The target was a helix-turn-helix transcriptional regulator from Morganella, possibly a single domain of the full protein, and the binder was a 123-residue nanobody.

Target sequence: MTNKNIYISAQVGHRIRVIRKSLSISGKQLAQIVGISQQQISRYETGKTTIMVDTLVYISRALNVPVSELLPQHCDNLKTIS

Starting nanobody: QVQLVESGGGLVQAGGSLRLSCAASGSISNIKMMGWYRQAPGKERELVAAITDTGILVYADSVKGRFTISRDNAKNTVYLQMNSLKPEDTAVYYCNFMTIYNYYSSSGRKRYWGKGTPVTVSS

In silico complex, binder last:
Amino acid sequence: MTNKNIYISAQVGHRIRVIRKSLSISGKQLAQIVGISQQQISRYETGKTTIMVDTLVYISRALNVPVSELLPQHCDNLKTIS
Amino acid sequence: QVQLVESGGGLVQAGGSLRLSCAASGSISNIKMMGWYRQAPGKERELVAAITDTGILVYADSVKGRFTISRDNAKNTVYLQMNSLKPEDTAVYYCNFMTIYNYYSSSGRKRYWGKGTPVTVSS
Repeated sequence: MTNKNIYISAQVGHRIRVIRKSLSISGKQLAQIVGISQQQISRYETGKTTIMVDTLVYISRALNVPVSELLPQHCDNLKTIS
Repeated sequence: QVQLVESGGGLVQAGGSLRLSCAASGSISNIKMMGWYRQAPGKERELVAAITDTGILVYADSVKGRFTISRDNAKNTVYLQMNSLKPEDTAVYYCNFMTIYNYYSSSGRKRYWGKGTPVTVSS
């Protein structure tokens, strides 16, 4: 796992948490909607674990947002110097 | 324009029951989730119960076993049966409908809120 992957996972997890809180949904409630454990939602939201693509789609549907809202929109911080 | 209309709130003694209903006043399609939120004075709004278009039920821990959410798809109506009411259930209850997001256009993503129906549970 590279530093780029750590930053992406952390940004994705942060977006999940921000959107979930804006819906006044607890982490436990999101876990119930997605069909995974509350501990797994917590690991995703804190960037402790990478999220498989299928799981990210399920989370985006549970939050009723396009998957693009969960992805970093500014990837310039992740570019390598060529 | 779609408006949500709540009914069934009021004053009730502890241990009593109330049934809230919420219906859309216009045509609404592709509903992803129907739910009830509540907000007590000085507290943040919380999701009390929700039912998804696939039938997944979600409850707050504080109401599980006492409250039951149900829906009537033919009428776009959601209900909340509240049994064994406690004073801590006192709040304004808000109905919320969320429509399915259109992946290619954000115009299909809407959240509809009712104006709220007060529920007071006296000891």

The site spanned two stretches of the target. One ran from helical S22 and L23, through a loop at S24 and I25, into a helix bearing K28, Q29, Q32 and I33. The other comprised helical R61 to L63, a loop from N64 to P66, and helical E69.

In the starting model, the nanobody's framework and CDR2 covered much of the first stretch, while CDR3 reached the target's N64, E69 and L23. Nanobody residues are numbered sequentially along the chain, not by an antibody scheme. Each step altered the baseline, meaning the best design up to that point. Nothing was tested at the bench: all structures and effects on binding are computed predictions.

## Step 1: T99I

With T99I in CDR3, the design ranked worse. The threonine's backbone had hydrogen-bonded to the target's N64, whereas the variant could not be docked with confidence. Isoleucine keeps the branched shape but trades a hydroxyl for more hydrocarbon. Since the bond came from the main chain, that difference did not readily explain the loss. T99 stayed.

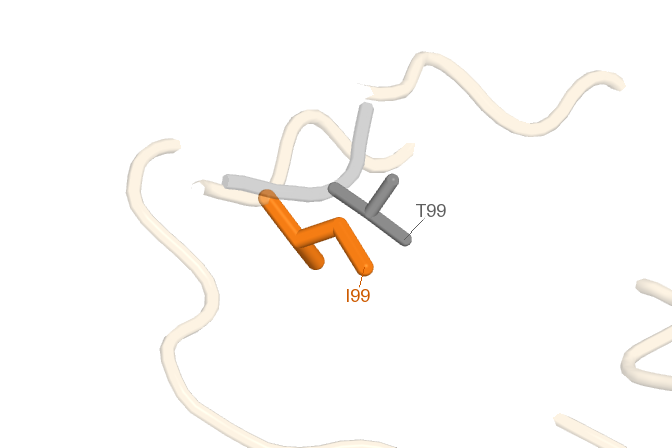
T99I, with the old side chain gray and the new one orange; target residues, blue in these close-ups, are too distant to appear here. Only one of the repeated predictions is pictured each time, with dashes for its possible hydrogen bonds; the text follows the consensus of the predictions, so the two can differ.

## Step 2: Y59N

Y59N in CDR2 left predicted affinity essentially unchanged. The tyrosine only grazed the target's Q29 and Q32, and the smaller asparagine did the same. The aromatic ring apparently contributed little at this edge of the interface, and the baseline was retained.

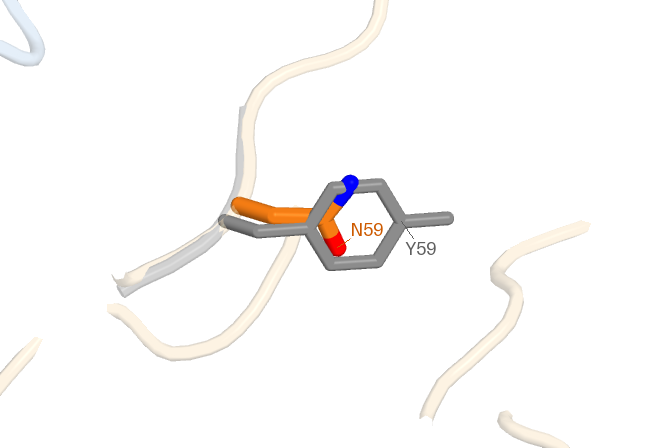
Y59N, with no target residue near enough to draw.

## Step 3: I56W

The modelled interface deteriorated with I56W, also in CDR2. The isoleucine had rested against the target's I33, a simple hydrophobic pairing. With tryptophan there was no reliable pose, perhaps because the rigid indole was too bulky for that spot. The swap was dropped.

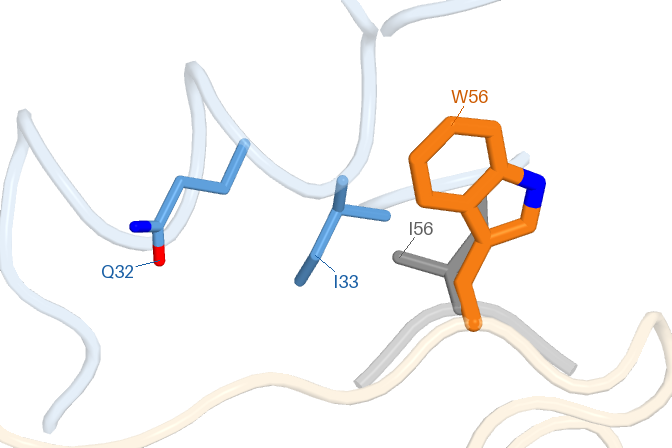
I56W beside the target's Q32 and I33, with the variant superposed on the earlier pose.

## Step 4: T99D

T99D increased predicted affinity and became the baseline. Aspartate kept the backbone hydrogen bond to the target's N64, and the new contacts appeared elsewhere. The binder's K32 in CDR1, which had started uncomfortably near the like-charged target R61, now hydrogen-bonded to that residue's backbone and packed against N64. The benefit may therefore have been indirect, through the way the loops settled.

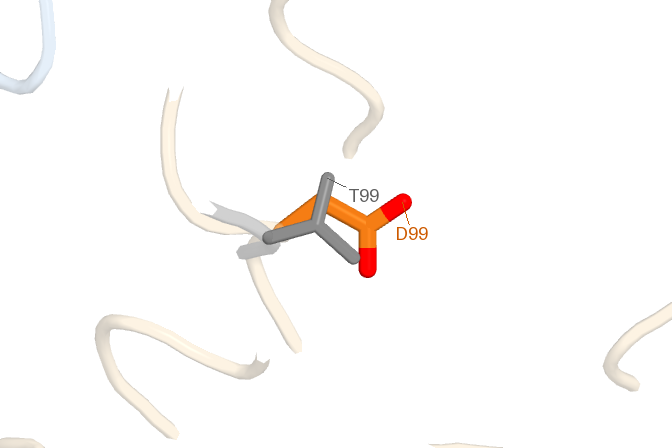
T99D, with no target residue within drawing range.

## Step 5: Y101W

After Y101W in CDR3, the design ranked about the same. Both aromatic residues lay against the target's N64 and P66, and both made a backbone hydrogen bond to N64. A flat ring suits a proline surface, but the larger one added no contact here, so Y101 remained.

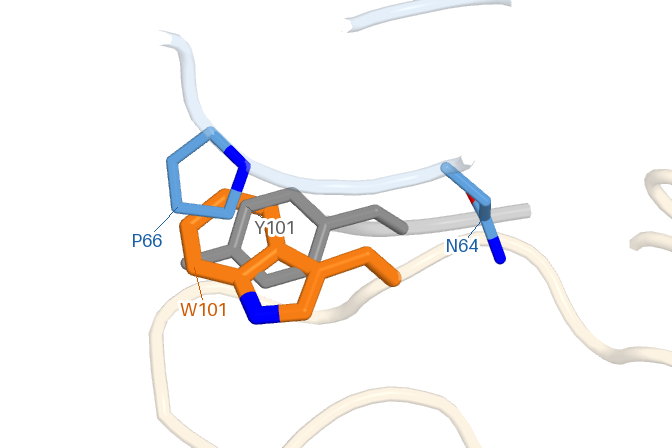
Y101W with the target's N64 and P66.

## Step 6: L57H

Predicted affinity decreased with L57H in CDR2. The leucine's backbone had hydrogen-bonded to the target's Q32, while histidine held no lasting contact. The losses spread: binder K32 let go of target R61 and N64, and framework D61 stopped packing on target K28. The polar ring may have shifted CDR2 enough to disturb the wider fit, and it was not kept.

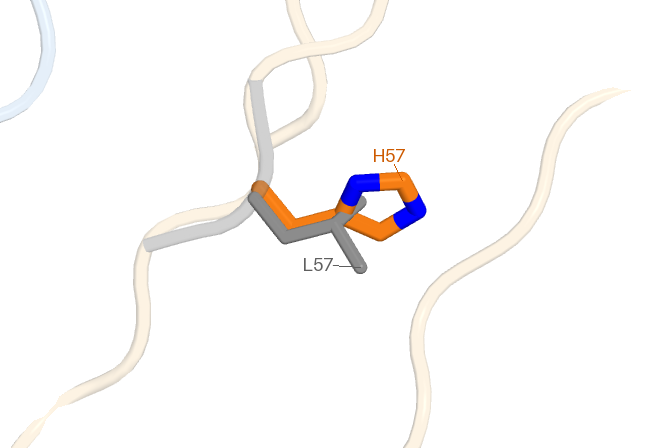
L57H, with no target residue close enough to show.

## Step 7: D99E

D99E ranked worse than the baseline. The charge was the same and the side chain only one methylene longer, yet position 99 lost its backbone hydrogen bond to the target's N64 and the nanobody adopted a different pose. Negative charge alone was evidently not sufficient, and D99 stayed.

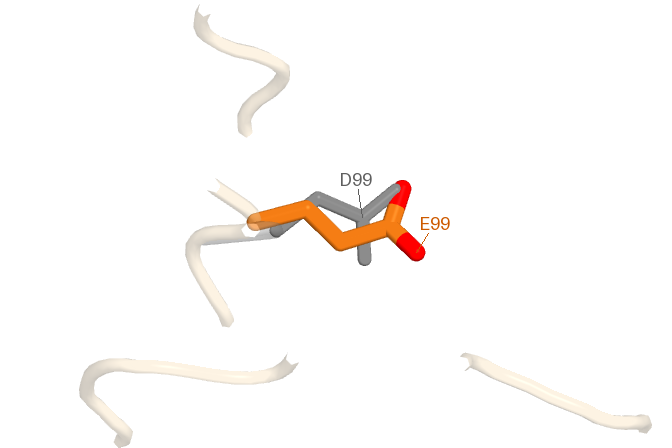
D99E, with the old binder superposed on the new pose and no target residue in range.

## Step 8: Y59H

With Y59H, the modelled interface deteriorated. The tyrosine had merely brushed the target's Q29, but the histidine variant yielded no trustworthy pose. Asparagine had been tolerated here, so loss of the tyrosine ring was an unlikely cause, and the contacts offered no other. The baseline stood.

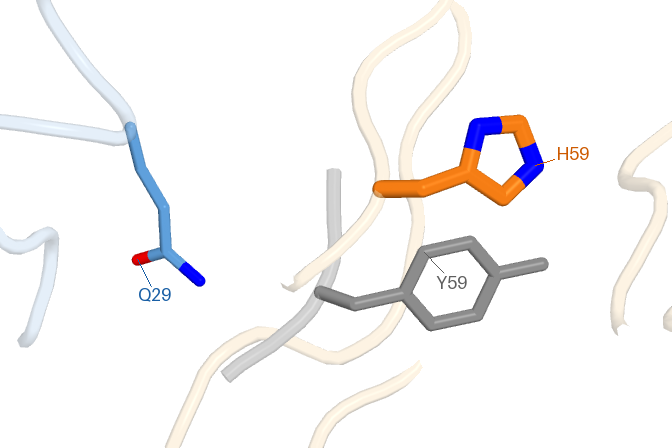
Y59H near the target's Q29.

## Step 9: D99R

D99R lowered predicted affinity and was discarded. In place of the aspartate's backbone hydrogen bond to the target's N64, there was no dependable complex to inspect. Arginine reverses the charge and adds length. Taken with glutamate, it suggested that long side chains of either sign fitted poorly, although length did not account for isoleucine in step 1.

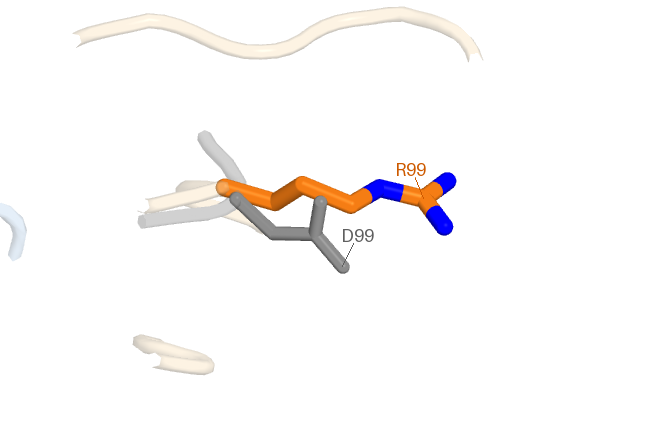
D99R, with the variant superposed on the earlier pose and no target residue nearby.

## Step 10: K32Y

The modelled interface improved with K32Y in CDR1, making it the new baseline. The lysine had hydrogen-bonded to the backbone of target R61 and packed on N64; tyrosine instead lay against A62. Removing a positive charge near R61 and covering a small hydrophobic residue plausibly both helped.

Other contacts shifted too. The binder's M33 met target I33, and framework R45 hydrogen-bonded to target S24 and the backbone of S22. Meanwhile, binder I56 and D61 lost their packing on target I33 and K28, respectively, and Y101 lost its backbone bond to N64.

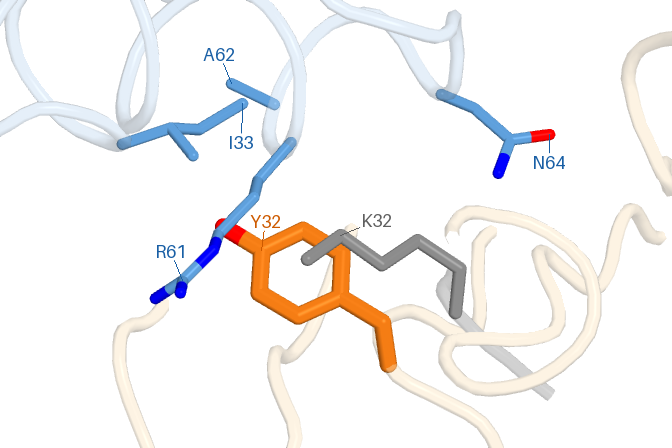
K32Y among the target's I33, R61, A62 and N64.

## Step 11: I100K+Y101W

The CDR3 pair I100K+Y101W ranked better and was carried forward. Neither position had held a steady contact in the baseline. Now K100 lightly touched the target's N64, while W101 made a backbone hydrogen bond to N64 and packed along N64, V65 and P66. Binder Y32 added hydrogen bonds to the backbones of target R61 and A62, plus packing on N64, as the recent contacts of binder M33 and R45 fell away.

The grip thus seemed to tighten around the N64 loop. Y101W alone had been neutral on an earlier baseline, and I100K was never tried alone, so neither could be given the credit.

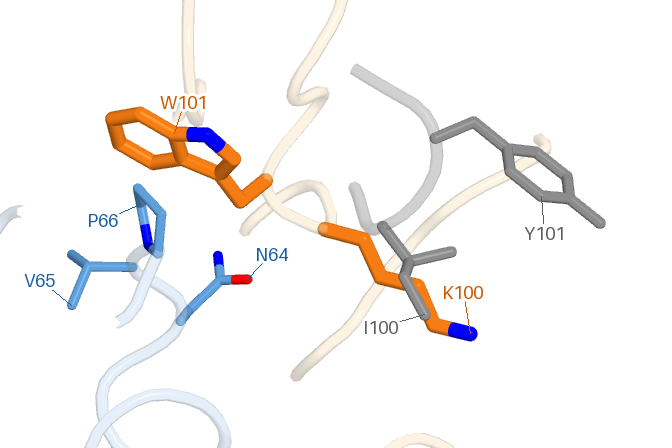
I100K+Y101W with the target's N64, V65 and P66, the old binder superposed on the new pose.

## Step 12: Y32M

Y32M decreased predicted affinity, so tyrosine stayed. Methionine still packed on the target's A62, but gave up the packing on N64 and the hydrogen bonds to the R61 and A62 backbones. Hydrophobic contact was apparently only part of the job: tyrosine offers a broad ring and a hydroxyl suited to the exposed carbonyls at a helix end.

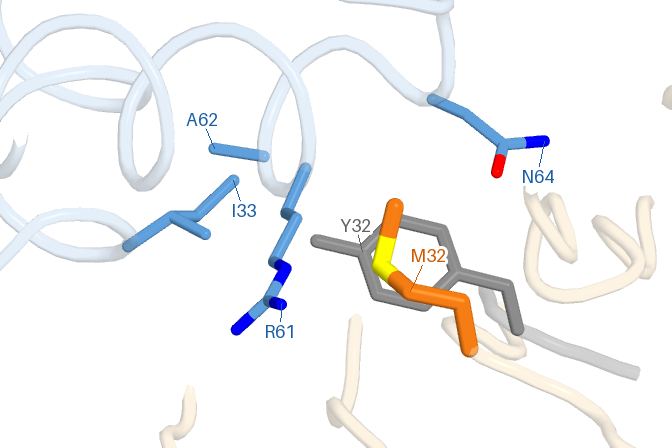
Y32M among the target's I33, R61, A62 and N64.

## Step 13: D99I

With D99I, the modelled interface improved and the baseline moved on. The backbone hydrogen bond to the target's N64 persisted. Binder R45 regained a hydrogen bond to target S24, and R109 in CDR3 recovered the salt bridge to target E69 seen at the start, although W101 no longer packed on V65.

This was the same isoleucine that had ranked worse in step 1. Positions 32, 100 and 101 had changed since, and the comparison was now with aspartate. The preference at 99 probably depended on its surroundings.

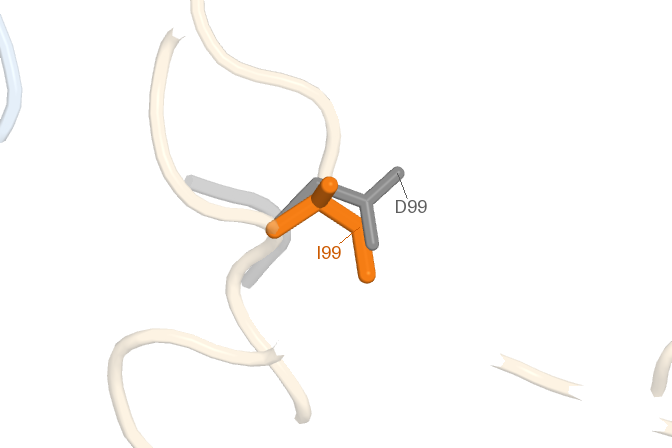
D99I, with no target residue close enough to draw.

## Step 14: S29T+S107E

S29T+S107E, in CDR1 and CDR3 respectively, made no real difference to the ranking. Neither binder position engaged the target steadily before or after, which probably explains why an extra methyl and a new charge mattered so little. Binder R45 lost its hydrogen bond to target S24 without apparent cost. The pair was not adopted.

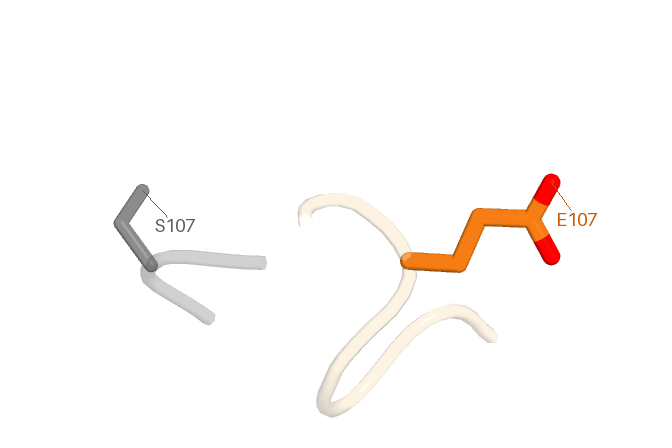
S107E, with the old binder superposed on the new pose and no target residue in range.

## Step 15: T52K+Y59H

Predicted affinity decreased sharply with T52K+Y59H, both in CDR2. T52 had made no stable contact, but the lysine packed on the target's I33, and binder I56 lost its own contact there. H59 skimmed target Q29 and Q32 just as tyrosine had. A charged residue displacing a hydrophobic partner could have been costly, but Y59H had already ranked worse alone, so the blame could not be divided. Both were rejected.

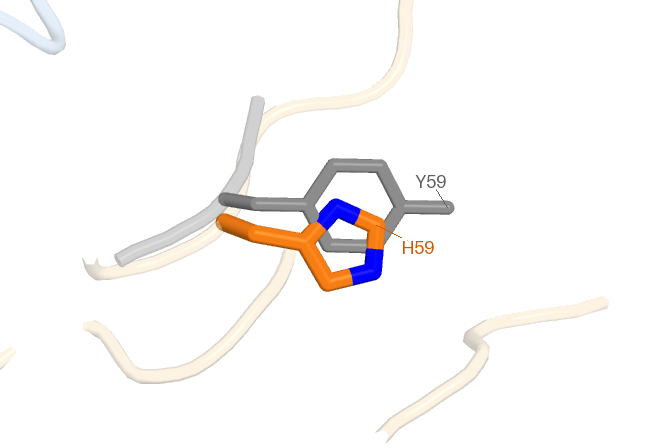
Y59H, with no target residue near enough to appear.

## Step 16: R109K

The R109K variant ranked roughly level with the baseline. Arginine had packed on the target's N64 and V65 and formed the salt bridge with E69, whereas lysine kept the charge but no steady contact. Those interactions apparently counted for little, as can happen with exposed ion pairs that compete with water. R109 remained.

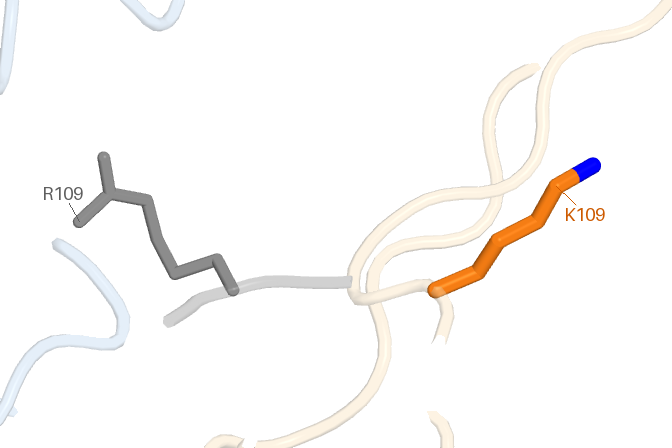
R109K, with the old binder superposed on the new pose and no target residue drawn.

## Step 17: V58D

V58D in CDR2 ranked far worse and was dropped. The valine had packed against the target's Q29 and I33, and with aspartate no convincing pose emerged. The likely problem was a carboxylate forced against a hydrophobic surface, where it would shed water without finding a compensating charge.

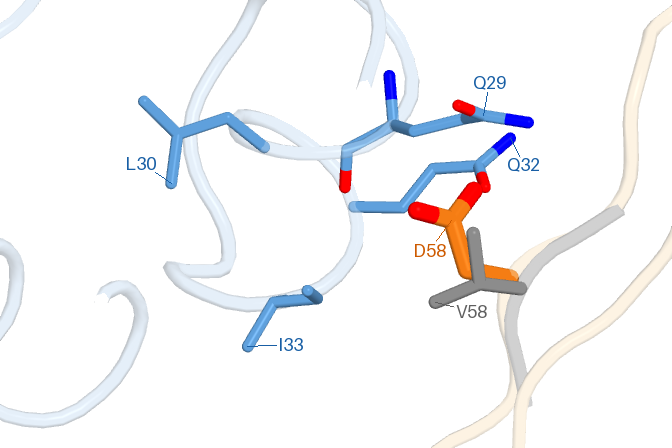
V58D with the target's Q29, L30, Q32 and I33, the variant superposed on the earlier pose.

## Step 18: K100G

The modelled interface deteriorated with K100G, and lysine was retained. Its faint contact with the target's N64 vanished, binder Y32 lost its hydrogen bond to the A62 backbone and its packing on N64, and binder D61 lost its packing on target K28. New contacts from binder Y32, M33 and R45 to target R61, I33 and S22, respectively, did not compensate. Since lysine touched so little, glycine may have acted mainly by loosening CDR3.

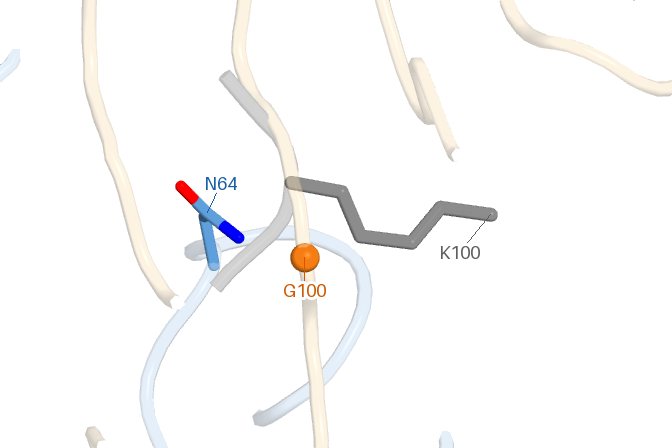
K100G beside the target's N64.

## The resulting design

The best design was the baseline from step 13, carrying K32Y+T99I+I100K+Y101W relative to the start. It ranked far better than the starting nanobody, and its interface was predicted with confidence.

Final sequence: QVQLVESGGGLVQAGGSLRLSCAASGSISNIYMMGWYRQAPGKERELVAAITDTGILVYADSVKGRFTISRDNAKNTVYLQMNSLKPEDTAVYYCNFMIKWNYYSSSGRKRYWGKGTPVTVSS

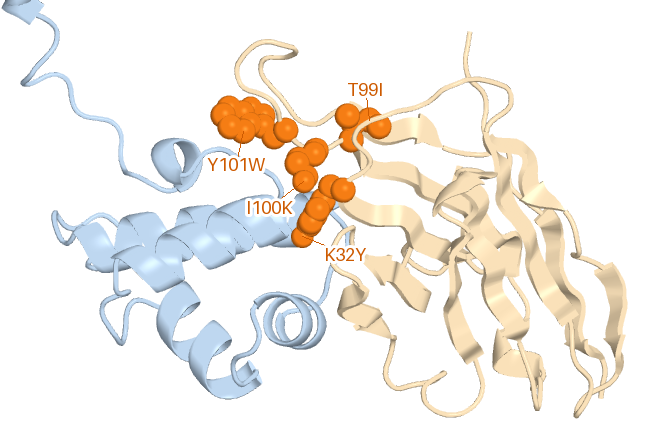
The whole final complex, with the target pale blue, the binder pale orange and side chains differing from the start as orange spheres.

## What this target wants

The predictions favored a close grip on the target's A62 to P66 segment. Tyrosine at binder position 32 supplied both packing and backbone hydrogen bonding, outranking lysine and methionine. Binder positions 99 and 101 held N64 through their main chains, with M98 packing alongside and an aromatic at 101 covering P66. A compact residue suited 99, though the choice depended on context, and lysine was preferred to glycine at 100.

On the other stretch, the models favored modest hydrophobic residues, binder I56 and V58, against target I33, with leucine retained at 57. Binder Y37, L47, D61 and R111 contacted target S24, Q29, K28 and L23, respectively, but were never varied. Nor was binder K64, which still sat near the like-charged target K28. The salt bridge to E69 appeared dispensable.

The predictions argued against tryptophan at binder position 56, aspartate at 58, histidine at 57 or 59, and long charged side chains at 99.